# Antibody Fv Recognition of V-type ATP Synthase Subunit D

The target was V-type ATP synthase subunit D from Nitrobacteraceae.

Target sequence: MMVDEKLARIRSRTSNIQRYRRLLKTELTEIERCFVLKRLSEEQDALAKLTDETFPLPIGPSRSEKTITASL

Starting Fv, numbered sequentially along each chain: VH: QVQLVQSGGGVVQPRRSLRLSCAASGFTISNAFMHWVRQAPGKGLEWVAVILPDDTYKYYADSVKGRFTVSRDNSKNTLYLQMNSLRAEDTSVYYCARYSREYDPSTGRYVESATWGQGTLVTVSS VL: QPVLTQPPSASGSPGQRVTISCSGSSSNFGGMSINWYQQLPGTAPKLLIYSNNKRPSGVPDRFSGSKSGTSASLAISGLQSEDEAVYYCAAVDSRFDSGMVFGGGTKLTVL

Predicted starting complex, target first:
């Protein structure tokens, strides 16, 4: 996947997250709120994964040890 | 006045398909969370599907996932349930429903309300 | 997914108070929001109670809900013949794939 395609998908996920946050500020029923919270969590997880794939350099003092531990 | 009017039920053979319709009036369907709930004869209620506003995201019960598709046509203000690969256990009355939170001036508070369609019987007979 | 257990039937005489229980098998029941639905014969369900104890517009206050621990209750005071129906509890929680799970229903008979 080209970097430009990954950046476009990052922008799409970010836009969705902003939309769901705006919905949460409106008058939702309990069941509607439950579905929006579920969508928000799923988009946040997808954004984090896509960001890690696009910018893979870890922030911190021990990249290789943390990478091996995270894989396990 | 908010209203949901259903159509499209009937008797079908197993492994065939059927599409249910739920026509909305009194609100704009594209702005709403729309639900499908079913009830087998003499049995309780089972949630089937939901479609969220402002995008095409949809959730399904495990019992129908991969076979059923919820959709809407905003130009007709109508919700659909496409039911494929029908099984005898899909025999049910199918209800569409809309939940909303609305201001109640008599109490000065926001309250939840729910509008249900009248129900559509689908019979899958072998 | 949690299982919501209701007694299959309940009864009372006109003017009495009746309660219908709804108990959960999930450790997460305390975090769930409980709705109650009334289904009169041959009709669609009607939302009677939401968020454990709140009423939609037009539902009289002789219908009330409560929740404690792993159990929820619907109470009907001043029982009337038109209250004869099936009553369903439902749990609402974002951790469900469905967002909502229904109990099996309680058929209320007015004597």
């Amino acid at each position: 996947m080209m970097v430009d395609e990954k950046l476009a998908r990052i922008r799409s996920r970010t836009s969705n997250i902003q939309r769901y946050r705006r919905l949460l500020k409106t008058e939702l029923t309990e069941i509607e709120r439950c579905f929006v919270l579920k969508r928000l969590s799923e988009e946040q997880d997808a954004l984090a994964k896509l960001t890690d794939e696009t910018f893979p350099l870890p922030i911190g003092p021990s990249r290789s040890e943390k990478t091996i531990t995270a894989s396990l | 006045q908010v209203q949901l009017v259903q159509s499209g039920g009937g008797v079908v053979q197993p492994r065939r398909s059927l599409r249910l319709s739920c026509a909305a009036s009194g609100f704009t369907i594209s702005n709403a969370f729309m639900h499908w709930v079913r009830q087998a004869p003499g049995k309780g209620l089972e949630w089937v599907a939901v479609i969220l506003p402002d995008d095409t995201y949809k959730y399904y019960a495990d019992s129908v996932k991969g076979r059923f598709t919820v959709s809407r046509d905003n130009s007709k203000n109508t919700l659909y349930l496409q039911m494929n690969s029908l099984r005898a256990e899909d025999t049910s009355v199918y209800y569409c429903a809309r939940y909303s939170r609305e201001y109640d001036p008599s109490t000065g508070r926001y309250v939840e309300s729910a509008t249900w369609g009248q129900g559509t019987l689908v019979t899958v007979s072998s | 997914q949690p299982v919501l257990t209701q007694p299959p039937s309940a009864s009372g005489s006109p003017g009495q108070r009746v309660t219908i229980s709804c108990s959960g098998s999930s450790s997460n029941f305390g975090g769930m929001s409980i709705n109650w639905y009334q289904q009169l014969p041959g009709t669609a369900p009607k939302l009677l109670i939401y968020s454990n104890n709140k009423r939609p517009s037009g539902v009289p206050d002789r219908f009330s809900g409560s929740k404690s621990g792993t159990s929820a209750s619907l109470a009907i005071s001043g029982l009337q013949s038109e209250d004869e129906a099936v009553y369903y509890c439902a749990a609402v929680d974002s951790r469900f794939d469905s967002g909502m799970v229904f109990g099996g229903g309680t058929k209320l008979t007015v004597l």

All structures and binding effects described here were inferred by computation, and none was measured.

## Variant 1

With R to S at position L:95 in place, predicted binding stayed about level. (H: and L: mark the binder's heavy and light chains; unprefixed residues are the target's.) Neither side chain at this CDR-L3 position held a steady target contact. H:Y57 gained a hydrogen bond to E43, but the starting design remained the parent.

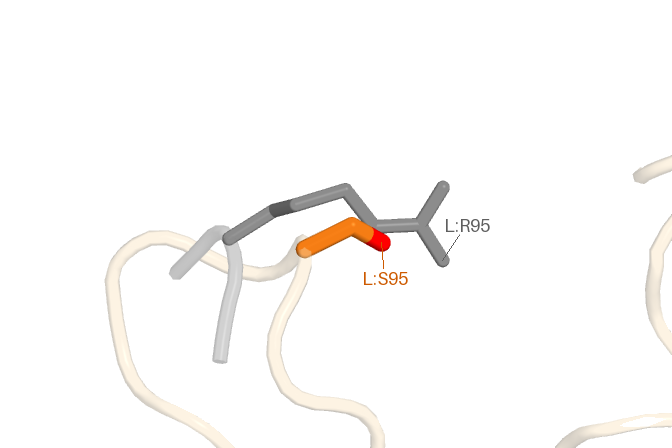
R to S at position L:95, old side chain gray and new orange, with no target residue (blue in other close-ups) near enough to draw. Each close-up shows one of several predicted models, with close polar atoms joined by dashes; only those that persist from model to model count as bonds in the text.

## Variant 2

What Y to H at position H:57, S to T at position H:100 and R to F at position H:101 together produced was weaker predicted binding. H:F101 still lay against the target loop of E27, L28 and T29, but lacked arginine's salt bridge to E27. H:H57 kept its packing against R39 and added a hydrogen bond, while position H:100 remained peripheral. The lost charge pair was a plausible cause, though the three effects could not be separated. None of the edits was kept.

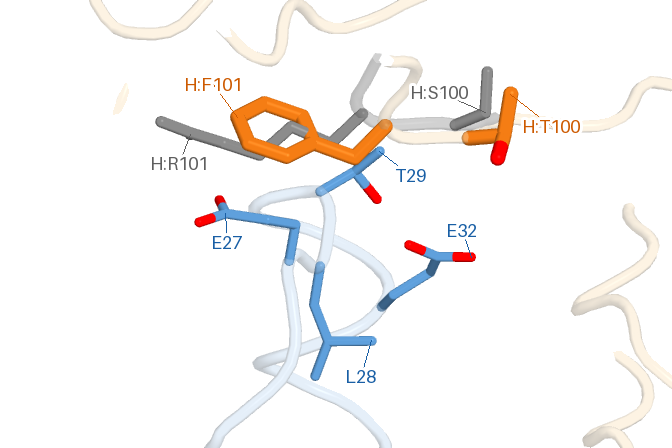
R to F at position H:101 and S to T at position H:100, with target E27, L28, T29 and E32.

## Variant 3

For E to D at position H:112, the predicted outcome was a gain of affinity. The shorter CDR-H3 acid still rested on T29 but gave up its hydrogen bond to the E30 backbone. H:R101 gained one to the L28 backbone, and H:Y99 lost contact with T29. Aspartate may have let CDR-H3 settle better against the target loop. This variant became the parent.

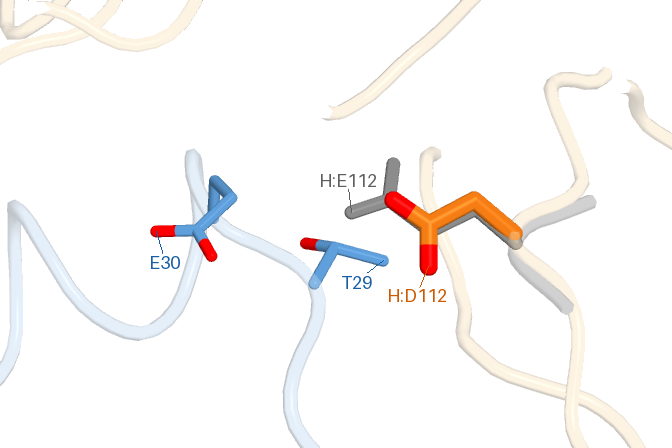
E to D at position H:112, with target T29 and E30.

## Variant 4

Taken on its own, R to N at position H:101 was predicted to disfavor binding. Asparagine preserved the packing along E27, L28 and T29 but lost both the salt bridge and the bond to the L28 backbone. Like phenylalanine earlier, it covered the loop without complementing its acid, suggesting that the long, cationic side chain mattered. The parent kept arginine.

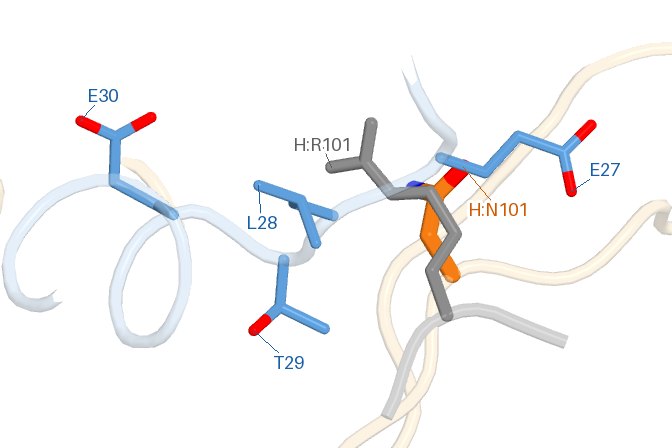
R to N at position H:101, with target E27, L28, T29 and E30.

## Variant 5

With D to G at position L:97 in place, modelled binding was about unchanged. Aspartate had only grazed F35 and K38, and glycine only grazed C34 and K38, so the side chain apparently contributed little. The edit was not carried forward.

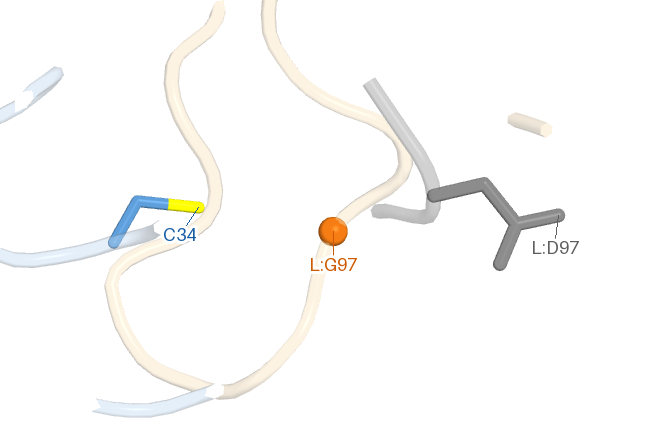
D to G at position L:97, with target C34 and the old binder overlaid on the new pose.

## Variant 6

What V to Y at position L:92 produced was weaker computed binding. Tyrosine retained valine's contacts with E30 and I31, reached C34 and hydrogen-bonded to E30. The heavy chain, however, lost the packing of H:F33 against F35, that of H:L52 against R39, and a hydrogen bond from H:Y57 to R39. The bulky ring may have nudged the target helix away from these partners. Valine stayed.

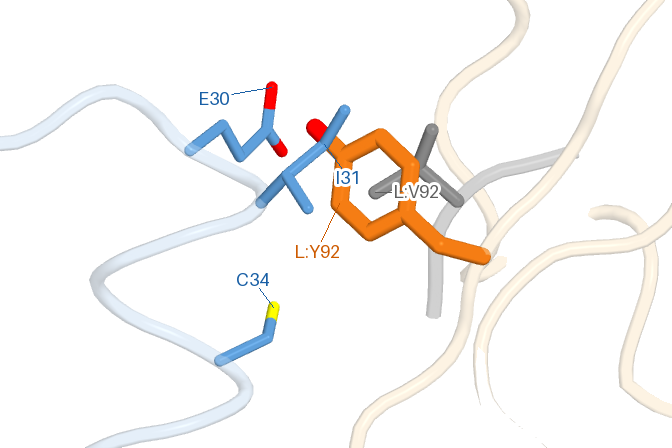
V to Y at position L:92, with target E30, I31 and C34 and the old binder overlaid on the new pose.

## Variant 7

For Y to K at position H:57, the predicted outcome was a loss of affinity. This CDR-H2 tyrosine had both packed against R39 and hydrogen-bonded to it. Lysine kept only the packing and placed a positive charge beside the arginine, probably a poor exchange for a neutral ring. The parent was retained.

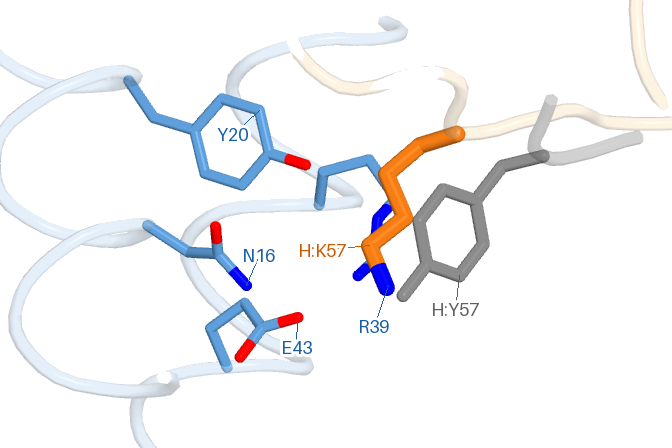
Y to K at position H:57, with target N16, Y20, R39 and E43.

## Variant 8

By itself, L to V at position H:52 appeared to disfavor binding strongly in the model. Leucine had reached from CDR-H2 to F35 and R39, one helical turn apart, whereas valine made no lasting target contact. H:R101 also lost its packing against T29. Since both side chains are hydrophobic, the likely deficit was reach. The edit was discarded.

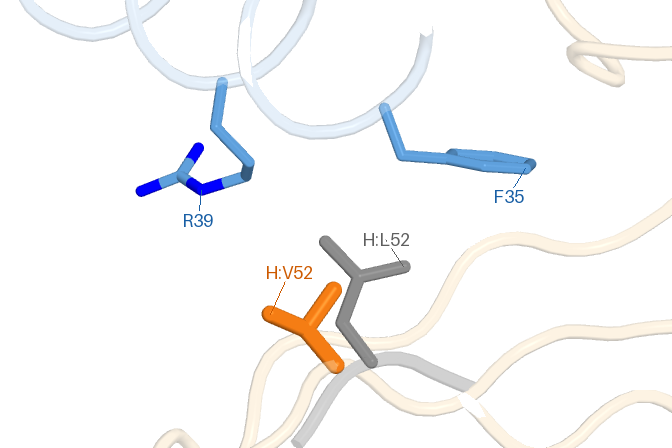
L to V at position H:52, with target F35 and R39.

## Variant 9

With F to P at position L:96 in place, predicted binding rose. Direct contacts did not explain this, since phenylalanine merely brushed K38, and proline K38 and E42. Elsewhere, H:Y99 regained T29, H:D112 bonded to the E30 backbone and L:N35 met I31, while H:L52, H:R101 and H:Y110 each lost an interaction. Proline restricts the backbone and may have adjusted how CDR-L3 seated the target. This variant became the parent.

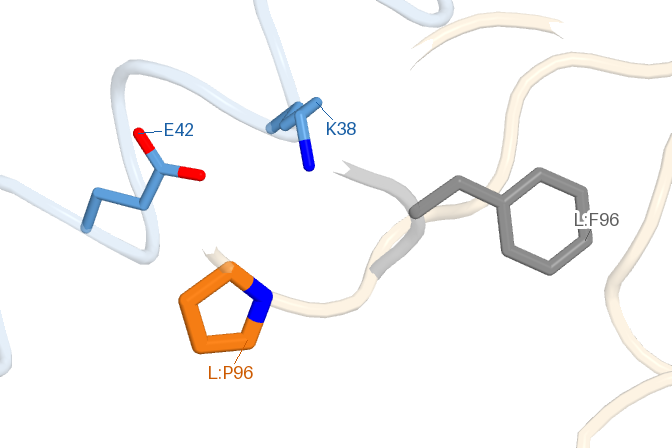
F to P at position L:96, with target K38 and E42 and the old binder overlaid on the new pose.

## Variant 10

What S to D at position L:98 produced was weaker modelled binding. An acid might be expected to pair with nearby K38, but aspartate only kept serine's backbone hydrogen bond to it. Contacts shifted elsewhere, with some gained but the salt bridge from H:R101 to E27 among those lost, so the cost may have been indirect. Serine was retained.

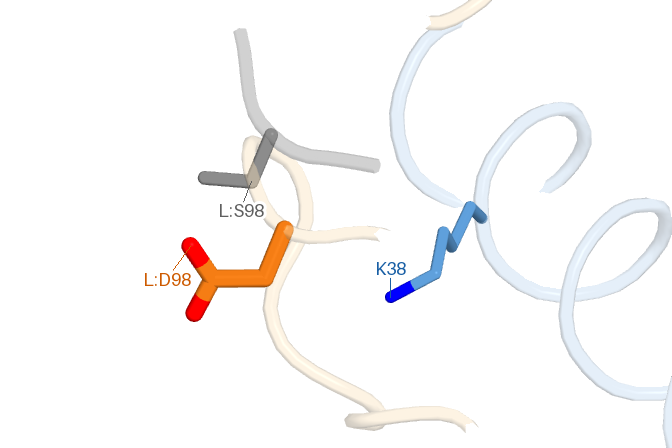
S to D at position L:98, with target K38.

## Variant 11

For Y to T at position H:57, the predicted outcome was reduced affinity. Threonine still touched R39 and added hydrogen bonds to it and to Y20, so the contacts alone did not account for the decline. A broad aromatic face may suit arginine better than a small polar group does. The parent stood.

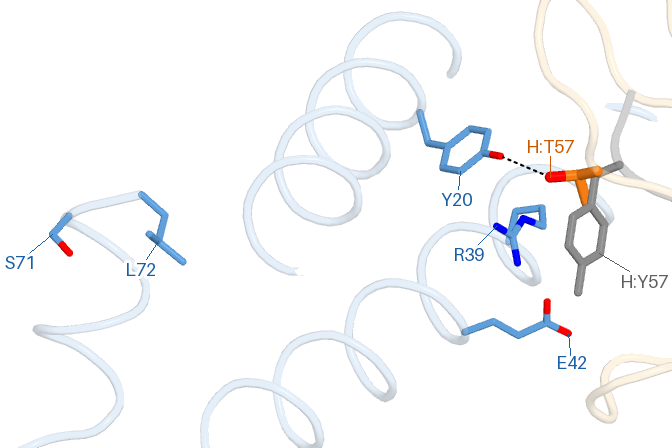
Y to T at position H:57, with target residues including Y20, R39 and E42.

## Variant 12

Taken alone, Y to R at position H:57 was computed to disfavor binding. Arginine abandoned R39, hydrogen-bonded to N16 and approached the like charge of R19. H:F33 and H:H35 lost F35, and H:L52 lost R39. Together with lysine and threonine, this suggested that the basic patch preferred a large, uncharged ring. Tyrosine stayed.

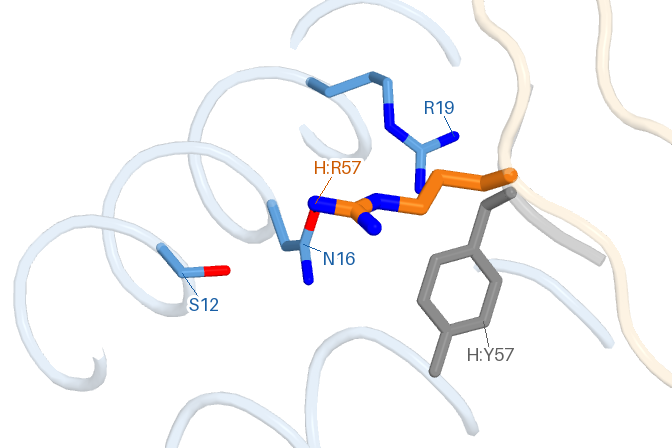
Y to R at position H:57, with target S12, N16 and R19 and the old binder overlaid on the new pose.

## Variant 13

With F to N at position H:33 in place, predicted binding fell sharply. The CDR-H1 phenylalanine had covered E32, F35 and V36. The variant could not be placed reliably on the target, leaving asparagine's contacts unknown, but a small amide was presumably a poor match for this largely nonpolar surface. The edit was dropped.

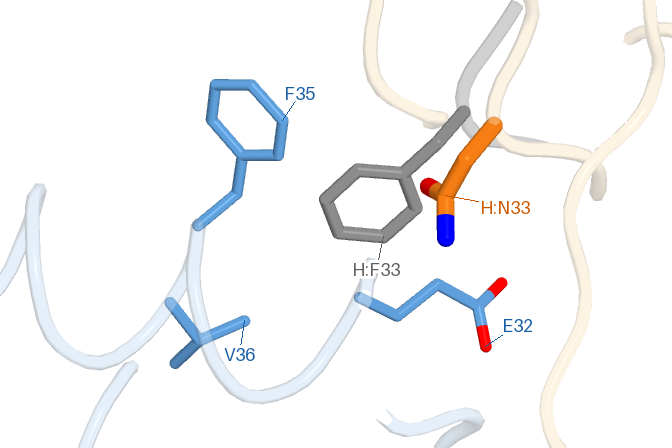
F to N at position H:33, with target E32, F35 and V36 and the variant overlaid on the parent's pose.

## Variant 14

What L to F at position H:52, G to E at position L:30 and M to L at position L:32 jointly produced was tighter predicted binding. In the parent, H:L52 contacted only R39, whereas H:F52 spanned Y20, F35 and R39. Framework residue H:W47 also met F35, although H:F33 left it, H:Y59 left R39 and L:R95 lost a backbone bond to K38.

Neither CDR-L1 position held a steady target contact before or after. The larger ring was therefore the likeliest contributor, consistent with valine's poor reach, but it was never tested alone. All three edits were carried forward.

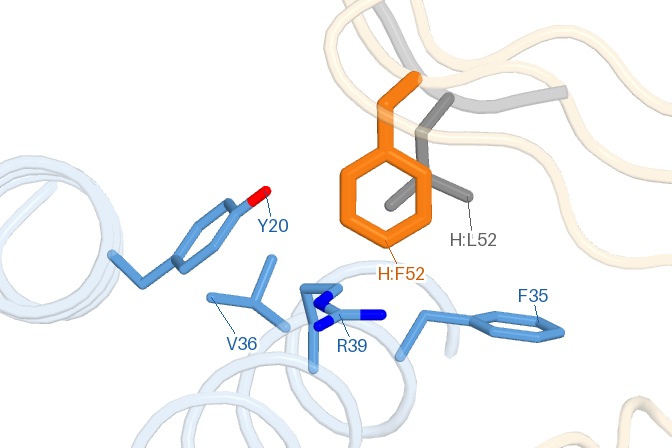
L to F at position H:52, with target Y20, F35, V36 and R39.

## Variant 15

For S to P at position L:33, the predicted outcome was essentially no change in affinity. Proline stayed against E30, lost serine's hydrogen bond to it and added contact with C34, while L:S51 lost its packing against E30. These changes may have cancelled out, and the parent was kept.

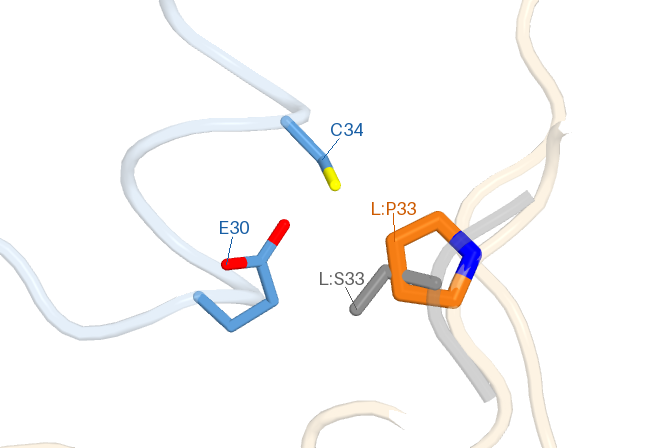
S to P at position L:33, with target E30 and C34.

## The resulting design

Variant 14 was the best overall, with a confidently modelled interface and far better predicted binding than the start. It carried H:F52, H:D112, L:E30, L:L32 and L:P96.

Final sequence: VH: QVQLVQSGGGVVQPRRSLRLSCAASGFTISNAFMHWVRQAPGKGLEWVAVIFPDDTYKYYADSVKGRFTVSRDNSKNTLYLQMNSLRAEDTSVYYCARYSREYDPSTGRYVDSATWGQGTLVTVSS VL: QPVLTQPPSASGSPGQRVTISCSGSSSNFEGLSINWYQQLPGTAPKLLIYSNNKRPSGVPDRFSGSKSGTSASLAISGLQSEDEAVYYCAAVDSRPDSGMVFGGGTKLTVL

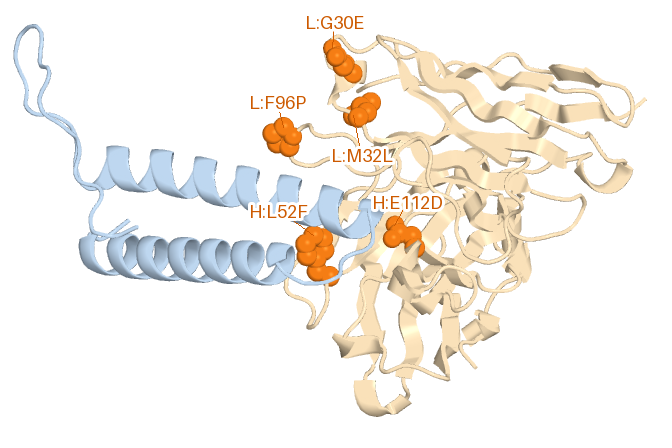
The whole final complex, target pale blue and binder pale orange, with side chains that differ from the start as orange spheres.

## What the target wanted

The predictions favored hydrophobic and aromatic coverage of the helix bearing I31, F35 and R39. This meant phenylalanine at H:33, a far-reaching hydrophobe at H:52 and tyrosine at H:57. In the final model, H:H35, H:W47, H:V50, H:Y59 and L:M100 also surrounded F35, though none was varied.

At the loop from E27 to T29, they favored arginine at H:101 to pair with E27, and aspartate over glutamate at H:112. In CDR-L3, they preferred compact valine at L:92 and proline at L:96, while the edits at L:95 and L:97 mattered little.

The predictions argued against shrinking H:33 or H:52, placing positive charge or a small polar group at H:57, neutralizing H:101, and introducing a bulky ring at L:92 or an acid at L:98. Added hydrogen bonds did not by themselves improve predicted binding.